# Reading a minibinder's interface with a zinc-binding dehydrogenase

The starting design is a 66-residue minibinder whose four helices sit against a zinc-binding dehydrogenase from Actinomycetes, possibly just one domain of that enzyme. The structures, and the effect of every substitution on binding, come from computation rather than measurement.

Target sequence: GQRVLIHAGTGGVGMAAVQLARHLGLEVFATASKGKWDTLRAMGFDDDHISDSRSLEFEDKFRAATGGRGFDVVLDSLAGEFVDASLRLVAPGGVFLEMGKTDIRDPGVIAQQYPGVRYRAFDLFEGCSGHGDCGG

Starting binder sequence: QSKIDAPFEIFAAFMEGDAEAFASKLKEFLESEGLDPKETLEDLKKSASDNPEFQKFLEKALKALQ

Here is the predicted structure of the unmutated complex.
Amino acid sequence: GQRVLIHAGTGGVGMAAVQLARHLGLEVFATASKGKWDTLRAMGFDDDHISDSRSLEFEDKFRAATGGRGFDVVLDSLAGEFVDASLRLVAPGGVFLEMGKTDIRDPGVIAQQYPGVRYRAFDLFEGCSGHGDCGG
Amino acid sequence: QSKIDAPFEIFAAFMEGDAEAFASKLKEFLESEGLDPKETLEDLKKSASDNPEFQKFLEKALKALQ
């Protein structure tokens, strides 16, 4: 089966994405701040599928947990070096979906730095009313 | 292209709030996996009981399947 990584999985958009991914039969991994990990556990995540959204440790942890293969889909809302760590986790032919506004990359540059990764950014604040909570 | 593209298109339609495109792409994917799109959406609505905006989106997607 395919794998998805969802950053900030306890936000409104993040929780919807987790539920959707599970119903598609995907293996779901999530990050959140440590204070929100019990929310992820209540949603059915085990500890191997949870990491701290405030630490780069998710890269090595999830690379090991996926046997080095990484993720077919990454939904990102982080910034800075966290974006690069997340891009390195995208499997060949996989897709990186950027939900955040503070660190939107140039798709041409990403295509050169991360061959085989498809990068697409979304302007959720303009379309927020279309599918609910803006806190994703 | 492989089946790997279908989750991308489904998530993209969800992120855009496009319930019609979402329903269309979801139907194609689920039927290719031998799953019933309407049953899957109804089950997803039950799972999303604490997320009323997502439920509204899913209701629009269900109507688009009909």

Helix 1 of the binder makes most of the contacts. Its Ile10, Phe11 and Phe14 lie against a largely hydrophobic target helix around Leu20, while Phe8 reaches the neighboring strands. The binder's Asp5 and Glu16 form salt bridges with target Arg118 and Arg120, respectively. Helices 2 and 3 meet the same target helix through Phe22, Phe29 and Leu44, and helix 4 adds Phe54 and Phe57.

Each round makes one or two substitutions in the best design so far, called the reference, and is judged against it. Substitutions always refer to binder residues.

## Helix 4 and the edges of the site

What happens with Ile4Ala + Phe54His, in the first and last helices? The pair is predicted to be neutral. Ala4 gives up isoleucine's packing on target Gln2 and Asp72 but makes a backbone hydrogen bond to Gln2. His54 stays against target Ala16 and also reaches Val13. The binder shifts, and its Ser47 and Asn51 lose their hydrogen bonds to the target, so gains and losses may cancel. The starting design remains the reference.

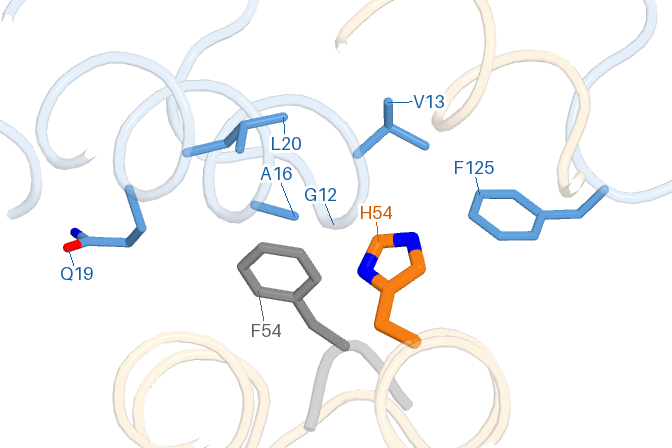
Phe54His near target Val13 and Ala16, with the old side chain in gray, the new one in orange and target residues in blue. Dashes in these pictures mark polar contacts in a single prediction; the text goes by what most predictions agree on, which may be fewer bonds.

How does the design respond to Phe8Met + Lys60Arg? The predicted effect is neutral, and neither substitution is kept. Phe8 lies across target Val95, Leu97 and Arg120, whereas the slimmer methionine holds only Val95. In helix 4, Arg60 forms a salt bridge with target Asp133 where lysine had no lasting contact. Either the new charge pair offsets the lost packing, or neither matters much.

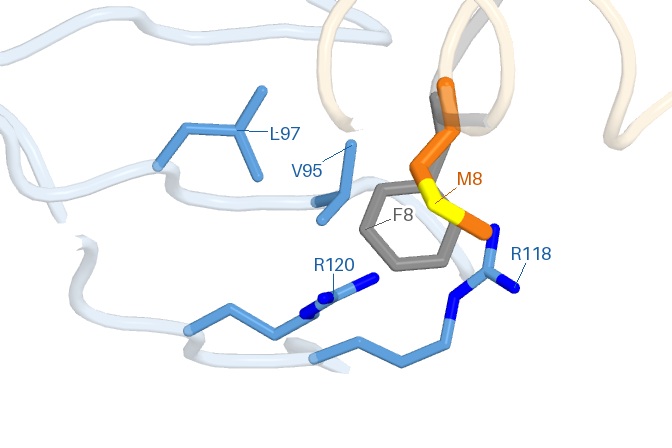
Phe8Met beside target Val95, Leu97 and Arg120.

What does Glu53Ser do in helix 4? It is predicted to be neutral, leaving the reference as it is. Glutamate only grazes target His131, and the shorter, uncharged serine has no regular partner. Such a marginal contact probably contributes little.

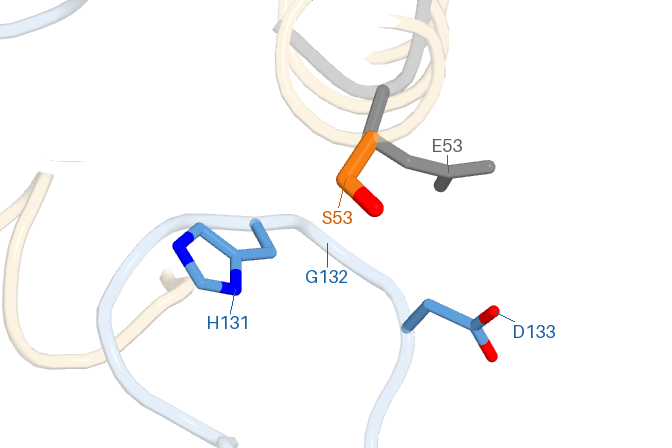
Glu53Ser near target His131 and Asp133.

And Phe29Asp + Phe57Pro, in helices 2 and 4? Together they are predicted to be strongly deleterious and are dropped. The two rings rest on target Leu24 and His131, respectively, and neither replacement maintains a contact. The binder moves, and its Asp5 loses the salt bridge to target Arg118. Aspartate is a poor partner for leucine, and proline tends to disrupt helices, so either could be responsible.

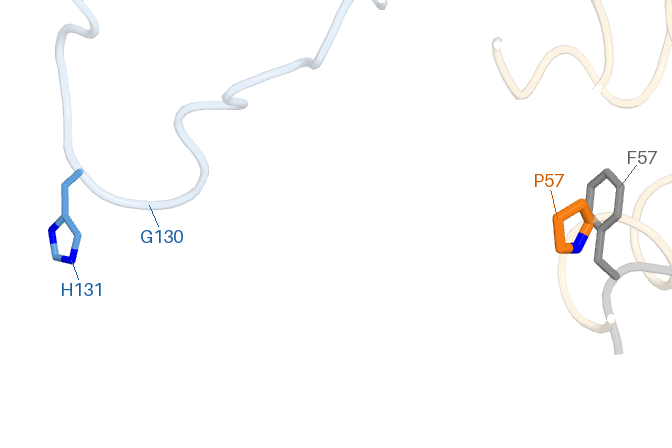
Phe57Pro next to target Gly130 and His131.

## Along the target's hydrophobic helix

What comes of adding a hydroxyl in helix 1 with Phe14Tyr? This substitution is predicted to be beneficial, and the design becomes the reference. Phenylalanine touches target Val13, Ala16, Ala17 and Leu20, yet tyrosine retains only Ala16. Nearby, the binder's Met15 picks up target Leu75. No hydrogen bond from the hydroxyl to the target appears, and the contacts offer no clear explanation for the gain.

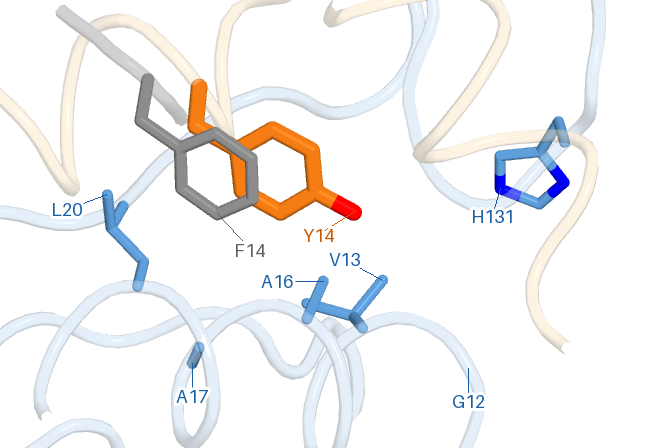
Phe14Tyr with target Val13, Ala16, Ala17 and Leu20.

How does helix 3 take Leu44Ser + Ala48Leu? The prediction is strongly deleterious, so the pair is set aside. Leu44 covers target Gln19, Leu20 and His23, while serine reaches only His23, with which it forms a hydrogen bond. Leu48 presses on target Met15 and Gln19, where alanine hardly made contact, and the binder's Ser47 loses its backbone hydrogen bond to Gln19. Lost hydrophobic cover at 44 and crowding at 48 are both plausible causes.

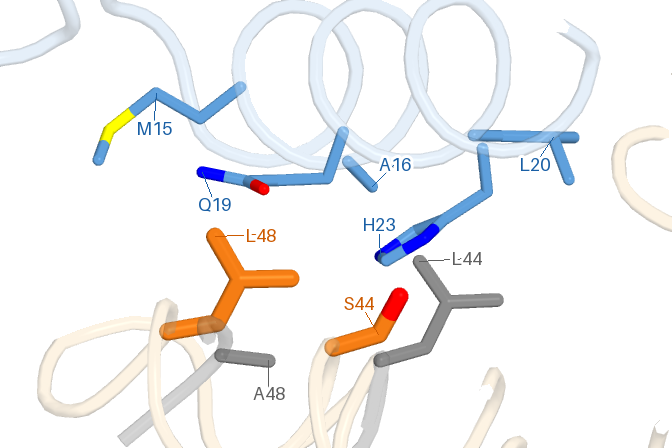
Leu44Ser + Ala48Leu facing target Met15, Gln19, Leu20 and His23.

What about Leu44Tyr + Ala48Tyr at the same positions? This pair is also predicted to be strongly deleterious and is discarded. No reliable placement of the binder emerges, so there are no new contacts to interpret. Two large rings may not fit where leucine and alanine face target Gln19. Both pairs enlarge residue 48 and remove Leu44, leaving those effects unseparated.

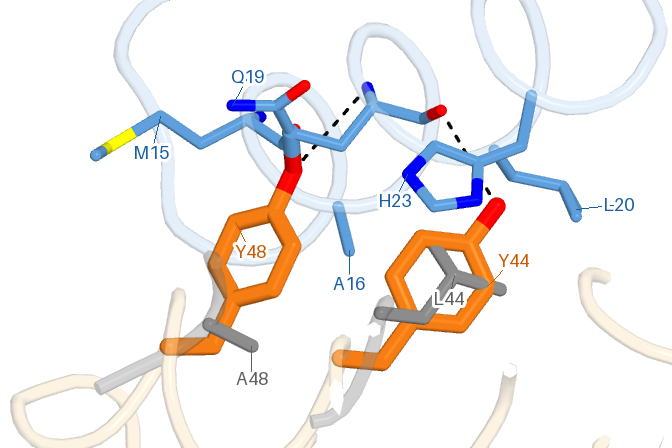
Leu44Tyr + Ala48Tyr with target Gln19, Leu20 and His23.

## The middle of the interface and its neighbors

What follows from Phe11Ala, midway along helix 1? On its own it is predicted to be strongly deleterious, and Phe11 stays. The ring nestles among target Ala17, Leu20, Ala21, Leu26 and Leu75, whereas alanine merely brushes Leu97. Removing the ring probably leaves a hydrophobic hollow unfilled between the target's helix and strands.

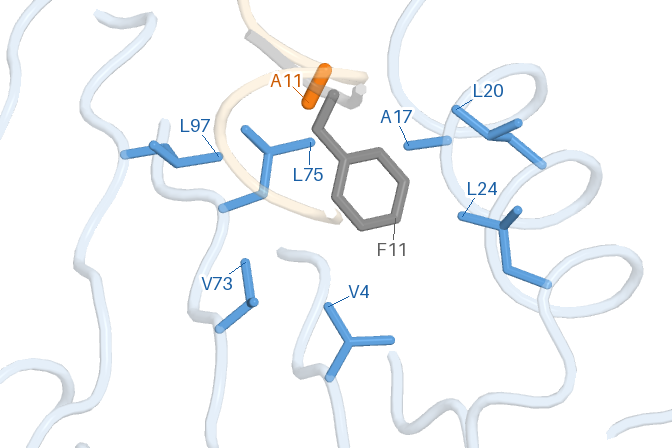
Phe11Ala among target Ala17, Leu20, Leu75 and Leu97.

How does Phe22Tyr fare in helix 2? A strongly deleterious effect is predicted, so the reference is unchanged. Both rings lie against target Leu20, and the contacts do not account for the drop. One possibility is that this spot has no room or polar partner for a hydroxyl. The chemical change that helps at position 14 thus has the opposite predicted effect here.

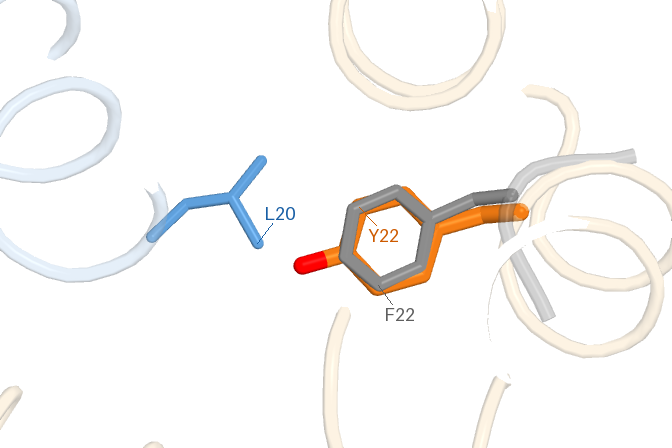
Phe22Tyr beside target Leu20.

What is the effect of Phe11Trp + Asn51Ser? The combination is predicted to be strongly deleterious and is not carried forward. Tryptophan keeps target Ala17, Leu20 and Leu75 and spreads to Val13, Ala16 and Met99, but leaves Ala21 and Leu26 as the binder shifts. In the loop, Ser51 lacks asparagine's hydrogen bond to the backbone of target Gly12. The larger ring may fit poorly despite its reach, although the missing bond could matter just as much.

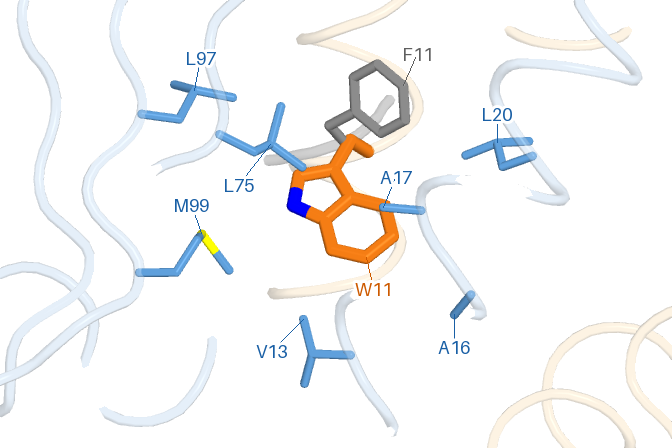
Phe11Trp surrounded by target Val13, Ala17, Leu20, Leu75 and Met99.

What does Ser47Thr do in helix 3? It is predicted to be neutral, and serine is retained. Both residues make a backbone hydrogen bond to target Gln19. Threonine's extra methyl group finds no new partner, which fits the unchanged outcome.

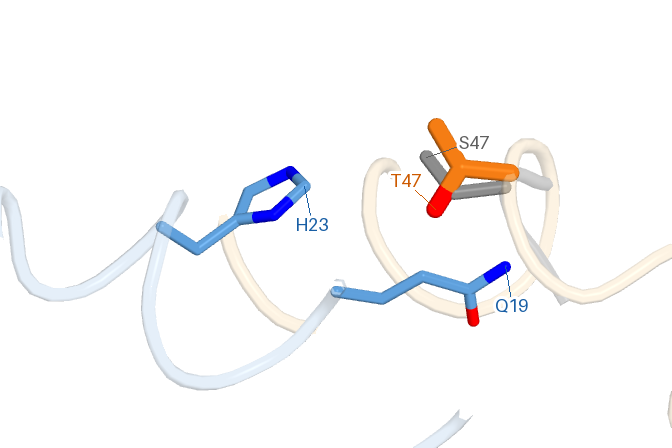
Ser47Thr near target Gln19 and His23.

How does helix 1 respond to Asp5Glu + Ile10Leu? Although both are chemically conservative, the pair is predicted to be strongly deleterious and is left behind. Glu5 preserves the salt bridge with target Arg118. Leu10 keeps target Leu24 but loses isoleucine's contact with Leu20, and the binder's Ile4 loses a backbone hydrogen bond to target Gln2. The different branching at 10 or the extra length at 5 may disturb how the helix sits.

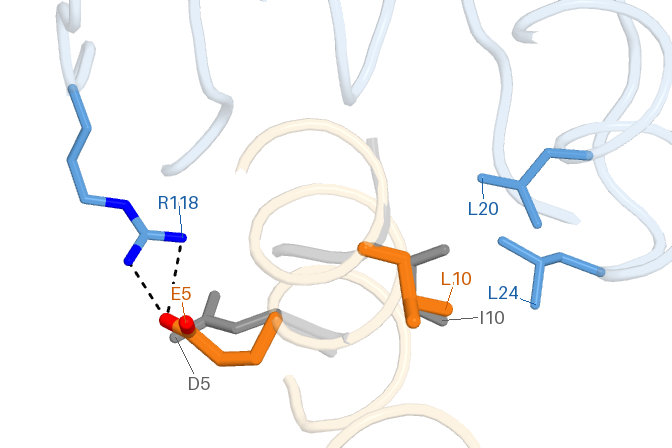
Asp5Glu + Ile10Leu with target Arg118, Leu20 and Leu24.

Where does Phe11Asp + Leu44Ile lead? The result is predicted to be strongly deleterious, and the reference stands. The binder cannot be placed on the target with any certainty. Aspartate would bring a charge into the hydrophobic hollow that Phe11 fills, which is usually costly. Given the alanine result, position 11 is the likelier cause, though a contribution from Ile44 cannot be excluded.

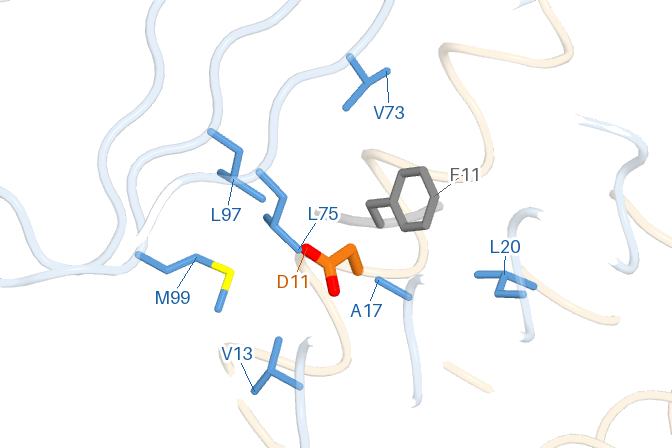
Phe11Asp with target Ala17, Leu20, Leu75 and Leu97.

## Helix 1 and the rim of the site

What happens with Pro7Phe + Glu16Arg, both in helix 1? The pair is predicted to be beneficial, making this design the reference. Proline touches only target Leu26, while phenylalanine also reaches Ala17, Leu20, Ala21, Leu24, Val73 and Leu97. The binder shifts, and its Phe11 gives up target Ala21. Arg16 has no stable partner here, having lost glutamate's salt bridge to target Arg120 and its packing on Phe122. Fuller hydrophobic packing at 7 is an appealing explanation, but neither substitution is tested alone.

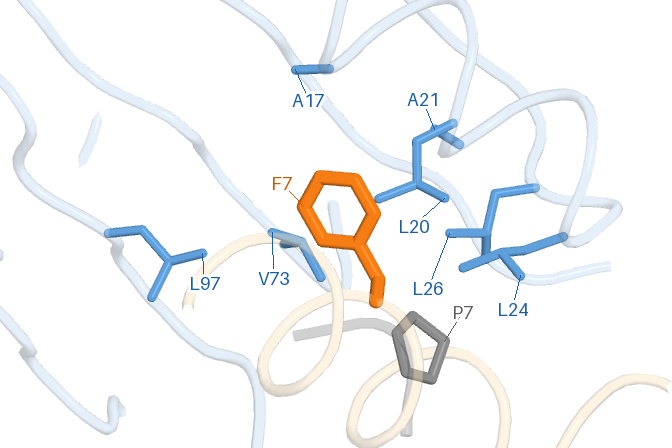
Pro7Phe among target Ala17, Leu20, Ala21, Leu24, Leu26, Val73 and Leu97.

What does Ala12Glu bring to the same helix? Its predicted effect is neutral, so alanine stays. In the reference, alanine only skims target Phe122, and the longer glutamate lies against that ring. The carboxylate gains no salt bridge, and the added contact seems to be worth little.

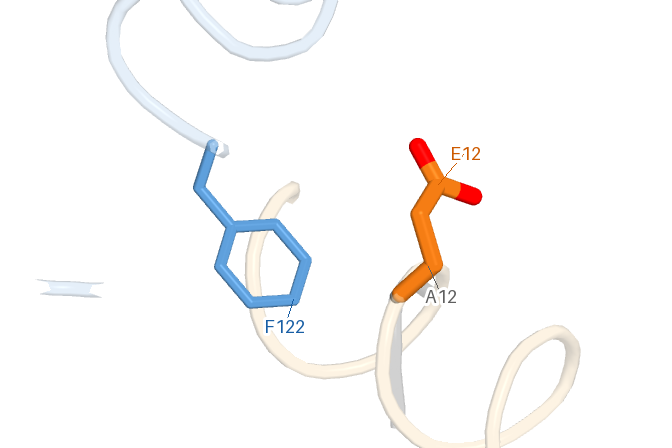
Ala12Glu beside target Phe122.

How do Phe22Trp + Asp43Asn fare in helices 2 and 3? They are predicted to be deleterious and are not adopted. Tryptophan fails to hold phenylalanine's contact with target Leu20, and the binder's Ile10 loses target Leu24. Residue 43 hardly reaches target His23 in either form. Taken with the tyrosine result, this suggests that position 22 accepts a larger ring poorly, although Asn43 may share in the effect.

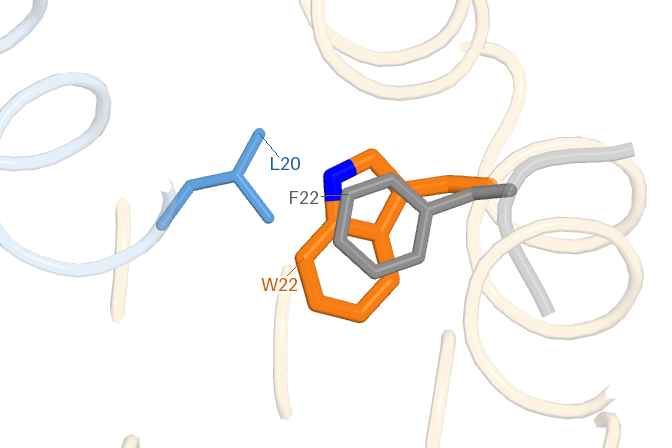
Phe22Trp near target Leu20.

What comes of Ile4Ala + Ser47Glu, in helices 1 and 3? This pair is predicted to be beneficial and gives a new reference. Ala4 keeps target Asp72, releases Val73 and trades packing on Gln2 for a backbone hydrogen bond, while the binder's Lys3 also gains one to Gln2. Glu47 retains the backbone bond to target Gln19 and adds both packing and a hydrogen bond with His23, which serine and threonine do not make. Ile4Ala was earlier part of a neutral pair, but with a different partner and reference, so the credit cannot be assigned.

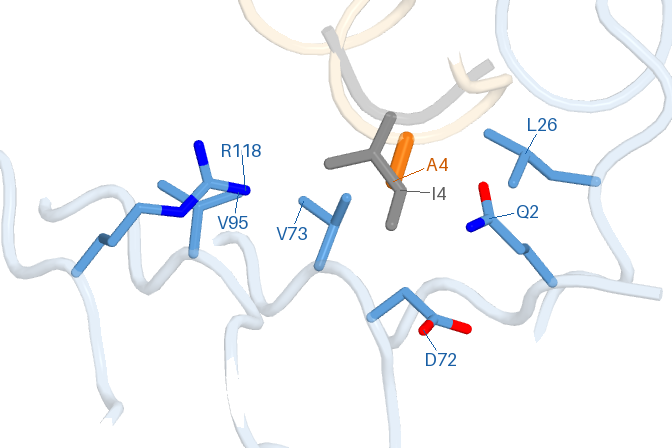
Ile4Ala near target Gln2, Asp72 and Val73.

## What this target asks of a binder

The best design overall carries Ile4Ala + Pro7Phe + Phe14Tyr + Glu16Arg + Ser47Glu. It is predicted to bind far better than the starting design, with a confidently modelled interface in which its Arg16 now forms a salt bridge with target Glu126.

Final binder sequence: QSKADAFFEIFAAYMRGDAEAFASKLKEFLESEGLDPKETLEDLKKEASDNPEFQKFLEKALKALQ

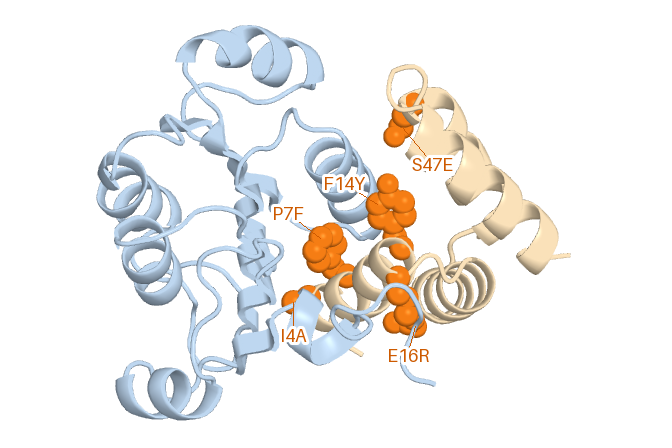
The final complex, with the target in pale blue, the binder in pale orange and side chains that differ from the start as orange spheres.

The predictions favor a well-fitted hydrophobic center around target Leu20. The binder's Phe7 and Phe11 fill the space between the target's helix and strands, with Phe8 on the strands and Ile10, Phe22 and Phe29 along target Leu20 and Leu24. Single substitutions most clearly support phenylalanine at 11 and 22 and tyrosine at 14. Support for Phe7, Ile10, Phe29 and Leu44 comes from paired changes.

At the rim, the favored design has a small residue at 4 and polar side chains that reach partners: binder Asp5 to target Arg118, Glu47 to target His23, and Asn51 to the backbone of target Gly12. Binder positions 12 and 53 appear tolerant of the changes tried.

The predictions argue against shrinking Phe11 or adding a hydroxyl to Phe22. Less directly, they discourage charge at 11 or 29, tryptophan at 11 or 22, proline at 57, and replacing Leu44 while enlarging Ala48. Throughout, a side chain's fit appears to matter more than how many target residues it touches.